A tryptophan on a loop of the target marked one edge of the binding site, with a phenylalanine beside it and, further along, a largely hydrophobic stretch of helix flanked by basic side chains. The target was a DUF1569 domain-containing protein from Flammeovirga, and the binder was an 89-residue miniprotein. Every structure and binding effect described here came from prediction, and none was measured.

Target sequence: MKKIEALLIDIESKIENHHLLQSTVSEANVGWHIKHSLLVLDSVIEAMKKSDPQKYKWSFKIPRLIVFGMNKIPRGKGKSPKMVRPETYDEASLKADLKVTQQKIADLNTLEKEKYFKHPYFGDLKKKQALKFLMIHTKHHMAIVDDIIKARNK

Starting binder sequence: SAKEKIRKLVKFLKIIKGLNFSDAPEELRNGLKGVLKRLKKAMKESGIDDDKKLMKKINKYKDMLENGEGDPQDILKKVYDLAKEVDAR

The two are predicted to dock like this:
């Protein structure tokens, strides 16, 4: 929990840079990566809240084991589902989106450990695994954001 | 084919053998249980499941993983060696 909250503080400090783009790092600008990260956080938390633990089914997934062993997602591998791909955003809307995500993260404190979300490549992830996925995913995009900012400040 | 499945498991195990699962040990335990299940199935399909030494190792590592015994990183090394031994048959 506290590590995800630290990532949201980091996101907040970088919203003002939302328009920055460096095509050698990413085809999407800083705002895209921030909004995408917030959409994924929101979507996974809501999916866990709605889940029925009796329907959880463990599965053997090679990509899950590799990513959780590496603790990072390789860049340029795979595409996001349409529902978590940003279309429009600005500084004000990103700040509002961040406040919504902060509240959803606070709701995790009371979420049962057996709640889960279904990942298309990793299978069903219980709360602890889902939080690890969210940390890996958010850090992945924030590393891209940091590289864009670094390249543009030169 | 069953032989091709065994080779894919060996290649997969080689990759994850170099990774650190200290912050996700149960992920590794569950993954290794899945590997042993798949290895055993592939041995049956290829006709080498009557090798008592290999089956004894499979059952030993399966029991250790189910009972939460041993360091899963150490068990990973042993499962990798076992998978290579099966592939050599």
């Amino acid at each position: 929990m506290k590590k995800i909250e630290a990532l949201l503080i980091d996101i907040e400090s970088k919203i003002e840079n939302h328009h920055l783009l460096q095509s050698t790092v990413s085809e999407a600008n800083v705002g895209w990566h921030i909004k995408h990260s917030l959409l994924v956080l929101d979507s996974v938390i809501e999916a866990m809240k709605k889940s029925d633990p009796q329907k959880y089914k463990w599965s053997f997934k090679i990509p899950r084991l590799i990513v959780f062993g590496m603790n990072k997602i390789p860049r340029g591998k795979g595409k996001s589902p349409k529902m978590v791909r940003p279309e429009t955003y600005d500084e004000a809307s990103l700040k509002a989106d961040l406040k919504v995500t902060q509240q959803k993260i606070a709701d995790l404190n009371t979420l049962e450990k057996e709640k889960y979300f279904k990942h298309p490549y990793f299978g069903d992830l219980k709360k602890k695994q889902a939080l690890k996925f969210l940390m890996i995913h958010t850090k992945h995009h924030m590393a891209i954001v940091d590289d864009i900012i670094k390249a543009r400040n030169k | 084919s069953a032989k091709e499945k065994i080779r894919k498991l060996v290649k997969f195990l080689k990759i994850i053998k170099g990774l650190n699962f200290s912050d996700a040990p149960e992920e590794l335990r569950n993954g290794l249980k899945g590997v042993l299940k798949r290895l055993k199935k592939a041995m049956k399909e290829s006709g080498i499941d009557d090798d008592k030494k290999l089956m004894k190792k499979i059952n030993k590592y399966k029991d250790m993983l189910e009972n939460g015994e041993g360091d899963p990183q150490d068990i990973l090394k042993k499962v990798y060696d076992l998978a290579k031994e099966v592939d050599a048959r």

The binder met this site with its first two helices and the loop between them. Each design was made from, and compared with, the best one so far, called the template.

The first design changed Leu19 to Glu in the binder's loop, where the leucine lay against the target's Gly69 and Met70. Computed binding went down sharply. No reliable binding mode emerged, probably because a carboxylate against this nonpolar surface would shed water without gaining a partner.

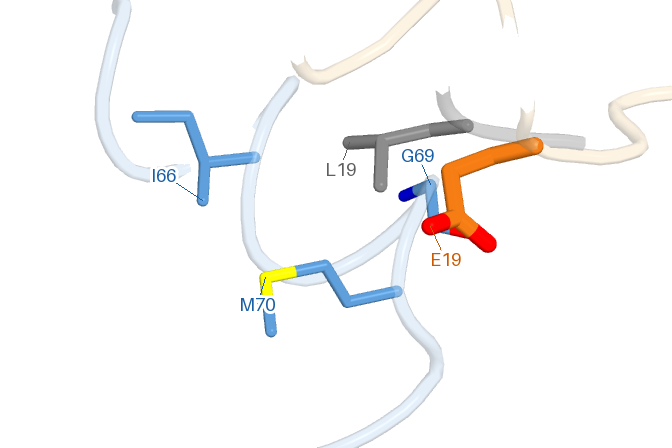
Leu19 to Glu beside the target's Ile66, Gly69 and Met70, with the old side chain gray, the new one orange and target residues blue. Each close-up shows one of several predicted models, with close polar atoms joined by dashes; the description keeps to bonds found in a majority of the models.

Further along the loop, Ala24, which rested on the target's Lys132, was mutated to Val. Predicted affinity increased, and this design became the template. Valine kept the same partner and plausibly covered more of the lysine's aliphatic stem.

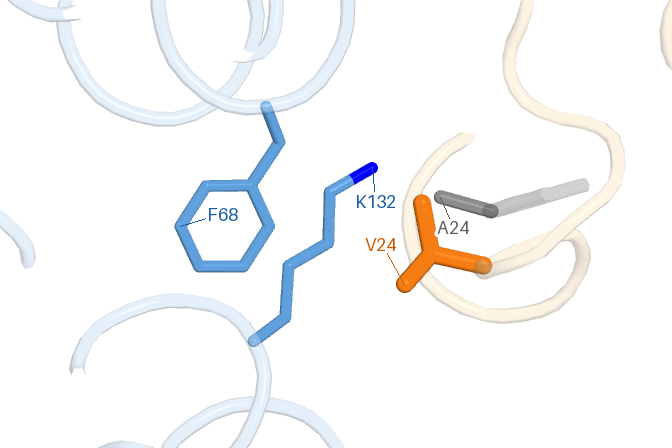
Ala24 to Val, with the target's Phe68 and Lys132.

Gly31 to Thr added a side chain in the second helix, where the glycine only grazed the target's Trp58, Phe60 and Leu65. The design was predicted to bind far more weakly. Threonine pressed on Phe60 and Leu65, the binder's loop picked up contacts, and its Phe12 lost the target's Ile66. The helix probably sat too close to accept a branched side chain without shifting its neighbours.

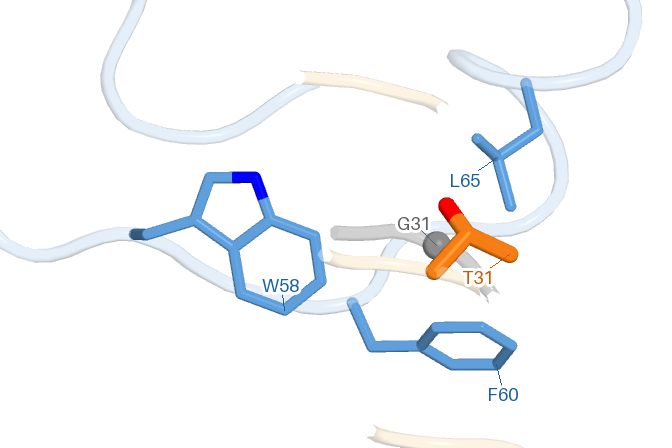
Gly31 to Thr, with the target's Trp58, Phe60 and Leu65.

Leu19 to Ala trimmed the side chain that touched the target's Gly69 and Met70. Computed binding was essentially unchanged, and the template stayed. Alanine still reached Gly69, while the binder's Ile15 took over Met70. The earlier loss with glutamate therefore seemed to reflect its charge more than the missing leucine.

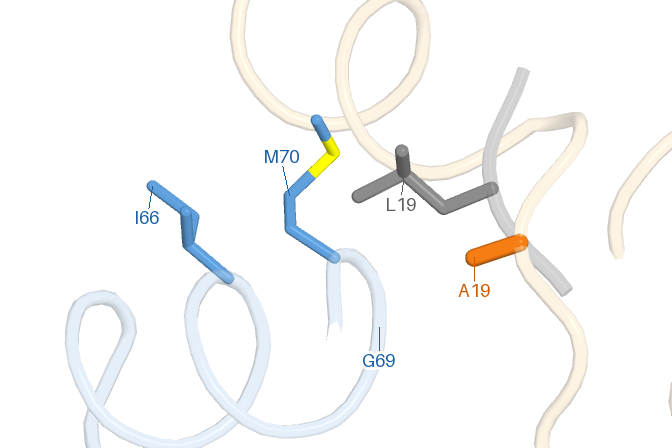
Leu19 to Ala, with the target's Ile66, Gly69 and Met70.

The next design combined Phe12 to Leu with Glu27 to Asp. Phe12, in the first helix, covered the target's Ile62, Leu65 and Ile66; Glu27, in the second, formed a salt bridge with Arg64, touched Phe68 and hydrogen-bonded to Gln129. The pair was predicted to bind more tightly, and both mutations were carried forward. Leucine retained Ile62 and Ile66, while aspartate kept Arg64 and Phe68, gave up Gln129 and met Trp58. Smaller residues of similar chemistry may have fitted more snugly, but neither could be credited alone.

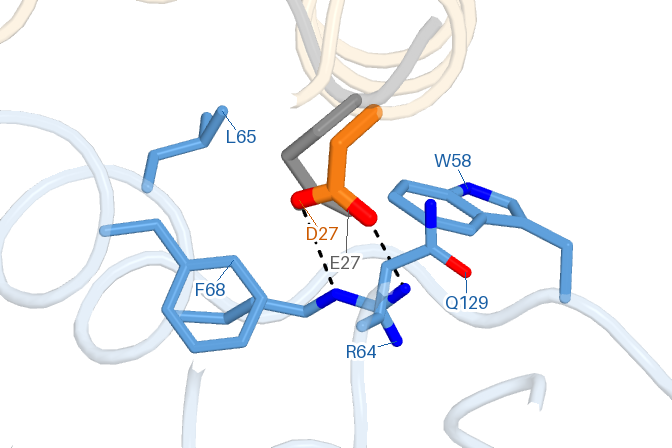
Glu27 to Asp, with the target's Trp58, Arg64, Leu65, Phe68 and Gln129.

Asp23 to Val replaced a loop residue that lay along the target's Lys132, paired with its charge and made a backbone hydrogen bond to Lys128. Predicted affinity decreased steeply. The binder could no longer be placed with confidence, suggesting that this salt bridge helped anchor the loop.

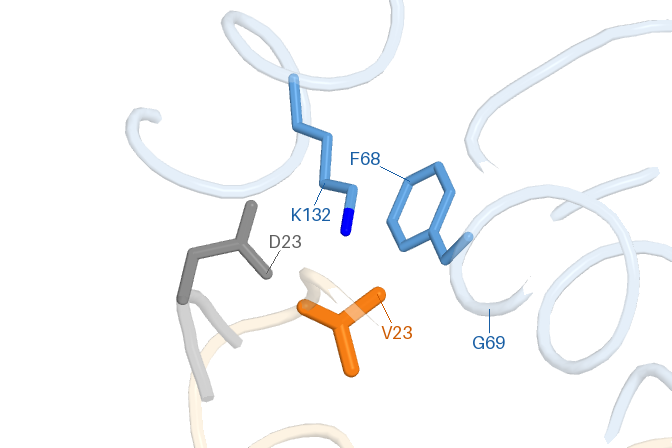
Asp23 to Val laid onto the template's pose, with the target's Phe68, Gly69 and Lys132.

Near the start of the first helix, Glu4, which had no lasting contact with the target, became Arg. Predicted affinity held about level, so the mutation was not kept. Arginine found no partner either, and this position was apparently too remote for its charge to matter.

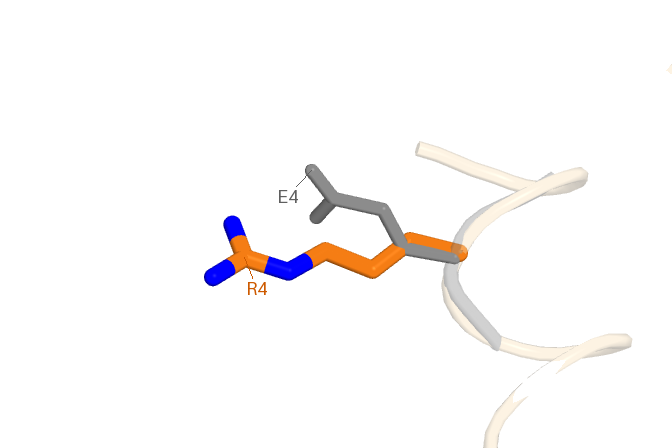
Glu4 to Arg, with no target residue near enough to be drawn.

Asp27 to His altered the residue that bridged to the target's Arg64 and touched Trp58 and Phe68. Computed binding went down a long way. Histidine lay against Arg64, Leu65 and Phe68 and hydrogen-bonded to Gln129, but the salt bridge was gone. Since both glutamate and aspartate had made that bridge, negative charge was probably what this position needed.

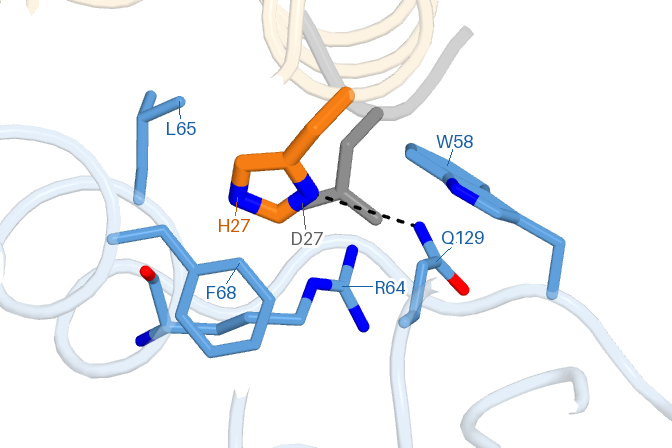
Asp27 to His, with the target's Trp58, Arg64, Leu65, Phe68 and Gln129.

In the first helix, Ile16 only brushed the target's Leu65, and it was changed to Met. There was no appreciable change in computed binding, and isoleucine was retained. Methionine settled on Leu65 and the loop gained contacts, but the binder's Leu12 left the target's Ile66, so gains and losses may have cancelled.

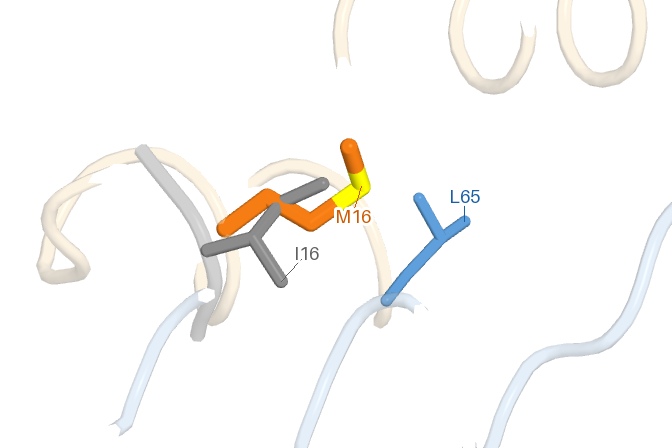
Ile16 to Met, with the target's Leu65.

Val10 to Ile and Asn20 to Asp came together. Val10, in the first helix, made no sustained target contact, and Asn20, in the loop, skimmed the target's Phe68 and Gly69. Computed binding went up, giving a new template. Neither residue touched more than before, but the binder's Glu26 now formed a salt bridge with the target's Lys128, and both Glu26 and Asp27 hydrogen-bonded to Gln129, with Asp27 leaving Trp58. Extra negative charge may have suited this basic site, although the two mutations were not tested separately.

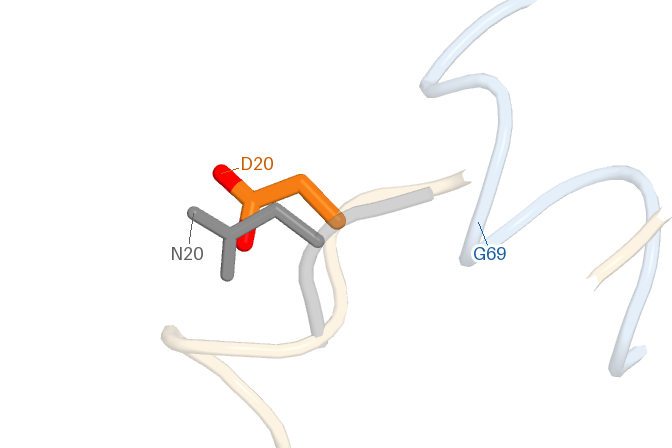
Asn20 to Asp, with the target's Gly69.

Phe21 to Glu exchanged a loop aromatic, whose ring lay over the target's Leu65 and Gly69, for an acid. This design was predicted to bind much more weakly. It had no dependable pose, presumably because a charged group had replaced the ring on a hydrophobic surface.

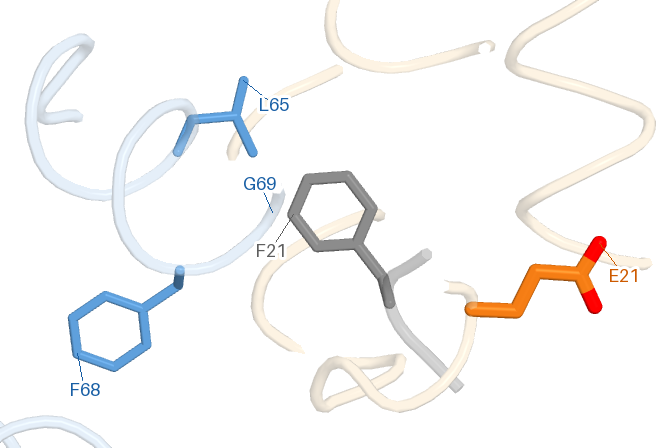
Phe21 to Glu, with the target's Leu65, Phe68 and Gly69.

Another design paired Phe21 to Ala with Glu26 to Gln, removing the ring from the target's Leu65 and Gly69 and the charge from its Lys128 and Gln129. Predicted affinity decreased greatly. Alanine hardly reached the ring's partners, glutamine moved to Trp58, and the binder shifted, losing its contacts with Ile62 and, through Val24, with Lys132. The missing ring was a plausible cause, though this design could not apportion the loss.

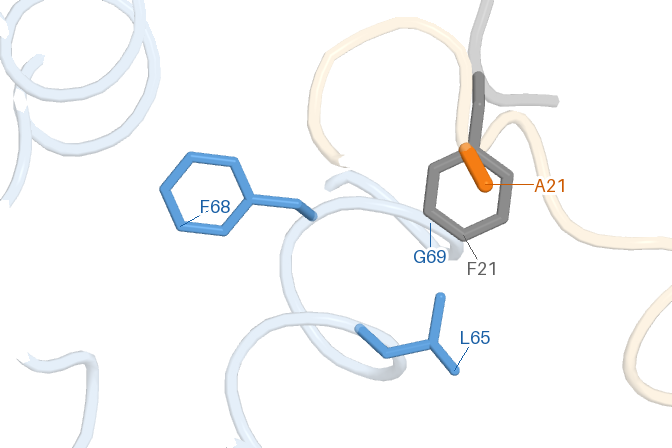
Phe21 to Ala, with the target's Leu65, Phe68 and Gly69.

Glu26 to Ser then changed only the second-helix acid that engaged the target's Lys128 and Gln129. Computed binding stayed about where it was, as did the template. Serine lost the salt bridge and scarcely reached Gln129, so those interactions were probably worth little. That pointed toward Phe21 to Ala as the main cause of the preceding loss.

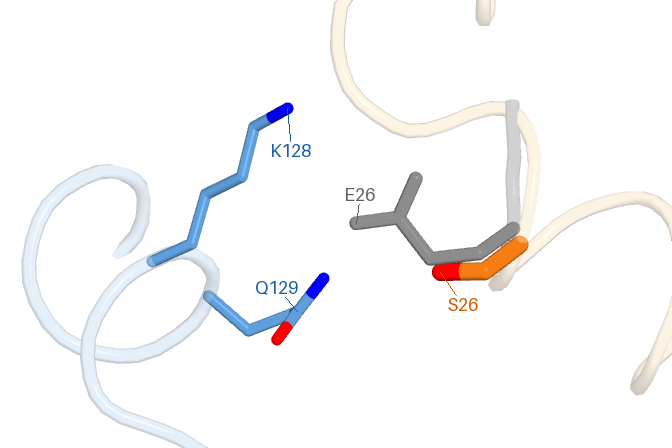
Glu26 to Ser, with the target's Lys128 and Gln129.

Glu26 to Arg was combined with Gly31 to Ser, changing both the partner of the target's Lys128 and Gln129 and the glycine facing Trp58, Phe60 and Leu65. The result was predicted to bind more weakly. Arginine came close to the like charge of the target's Lys126, serine leaned on Phe60 and Leu65, and the binder's Asp23, Val24 and Asp27 each lost a contact. Repulsion, crowding or both could have been responsible.

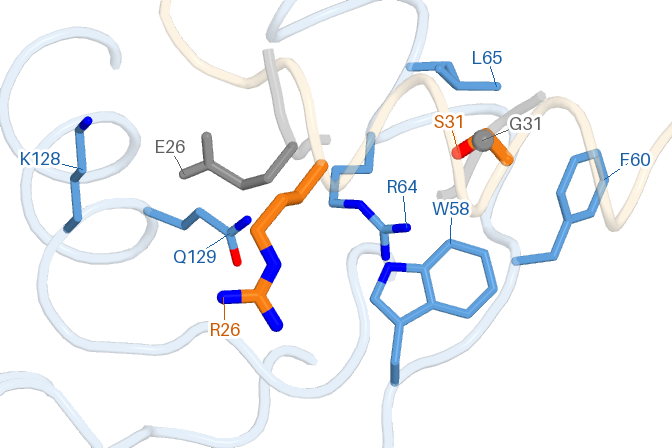
Gly31 to Ser and Glu26 to Arg, with the target's Trp58, Phe60, Arg64, Leu65, Lys128 and Gln129.

Phe21 to Trp and Gly31 to Tyr enlarged the ring on the target's Leu65 and Gly69 and introduced another where glycine approached Trp58, Phe60 and Leu65. Computed binding went down markedly. Tryptophan added Phe68, and tyrosine spread from Trp58 to Leu65 and made hydrogen bonds, yet the binder's Asp23 and Glu26 lost their links to the target's Lys128. Tyrosine may have wedged the surfaces apart, consistent with the threonine result, but tryptophan's share remained unknown.

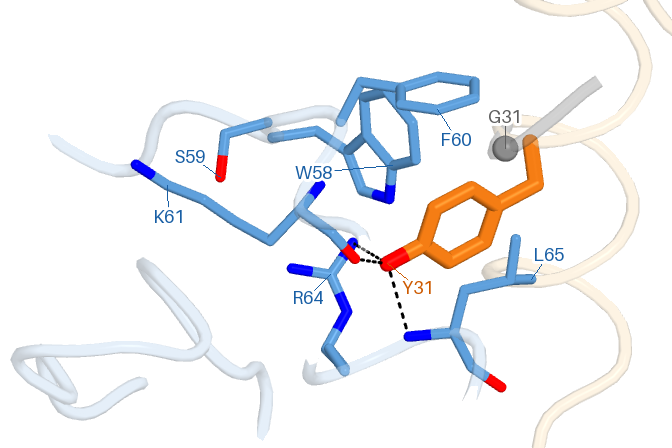
Gly31 to Tyr, with the target's Trp58, Ser59, Phe60, Lys61, Arg64 and Leu65.

Phe21 to Tyr added a hydroxyl to the ring lying on the target's Leu65 and Gly69. Predicted affinity increased, and the mutation was kept. Tyrosine preserved both contacts and hydrogen-bonded to the backbone of Leu65, which likely explained the gain.

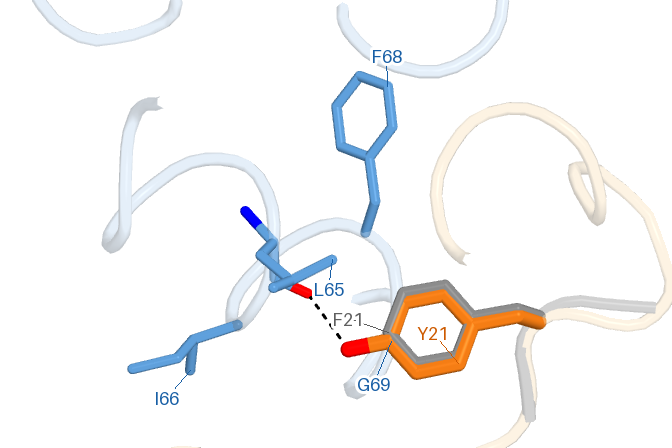
Phe21 to Tyr, with the target's Leu65, Ile66, Phe68 and Gly69.

That design was the best overall, carrying Val10 to Ile, Phe12 to Leu, Asn20 to Asp, Phe21 to Tyr, Ala24 to Val and Glu27 to Asp. It had a confidently modelled interface and was predicted to bind far more tightly than the starting binder.

Final binder sequence: SAKEKIRKLIKLLKIIKGLDYSDVPEDLRNGLKGVLKRLKKAMKESGIDDDKKLMKKINKYKDMLENGEGDPQDILKKVYDLAKEVDAR

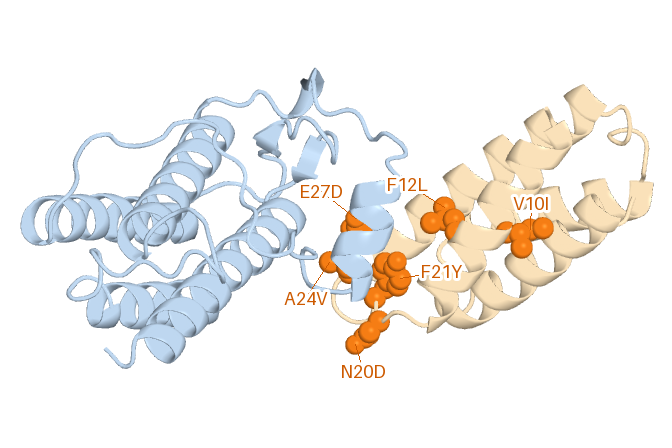
The final complex, with the target pale blue, the binder pale orange and the side chains that differ from the start as orange spheres.

Against this target, the predictions favored a hydrophobic centre with well-placed acids at its rim. Binder position 21 did best with tyrosine, its ring on the target's Leu65 and Gly69 and a hydrogen bond to the backbone. Nonpolar residues at binder positions 12, 16 and 19 covered the target's surface from Ile62 to Met70, with some latitude in size. Aspartates at binder positions 23 and 27 paired with the target's Lys132 and Arg64, and valine at 24 added packing on Lys132, while the acid at 26 was dispensable. The binder's Asn30, Val35 and Arg38 rested on the target's Trp58 and Phe60 but were never varied. The predictions argued against an acid at 19 or 21, losing the ring at 21, removing the charge at 23 or 27, and possibly a positive charge at 26. They also favored keeping glycine at 31, since every design with a side chain there was predicted to bind more weakly, even when it made new contacts.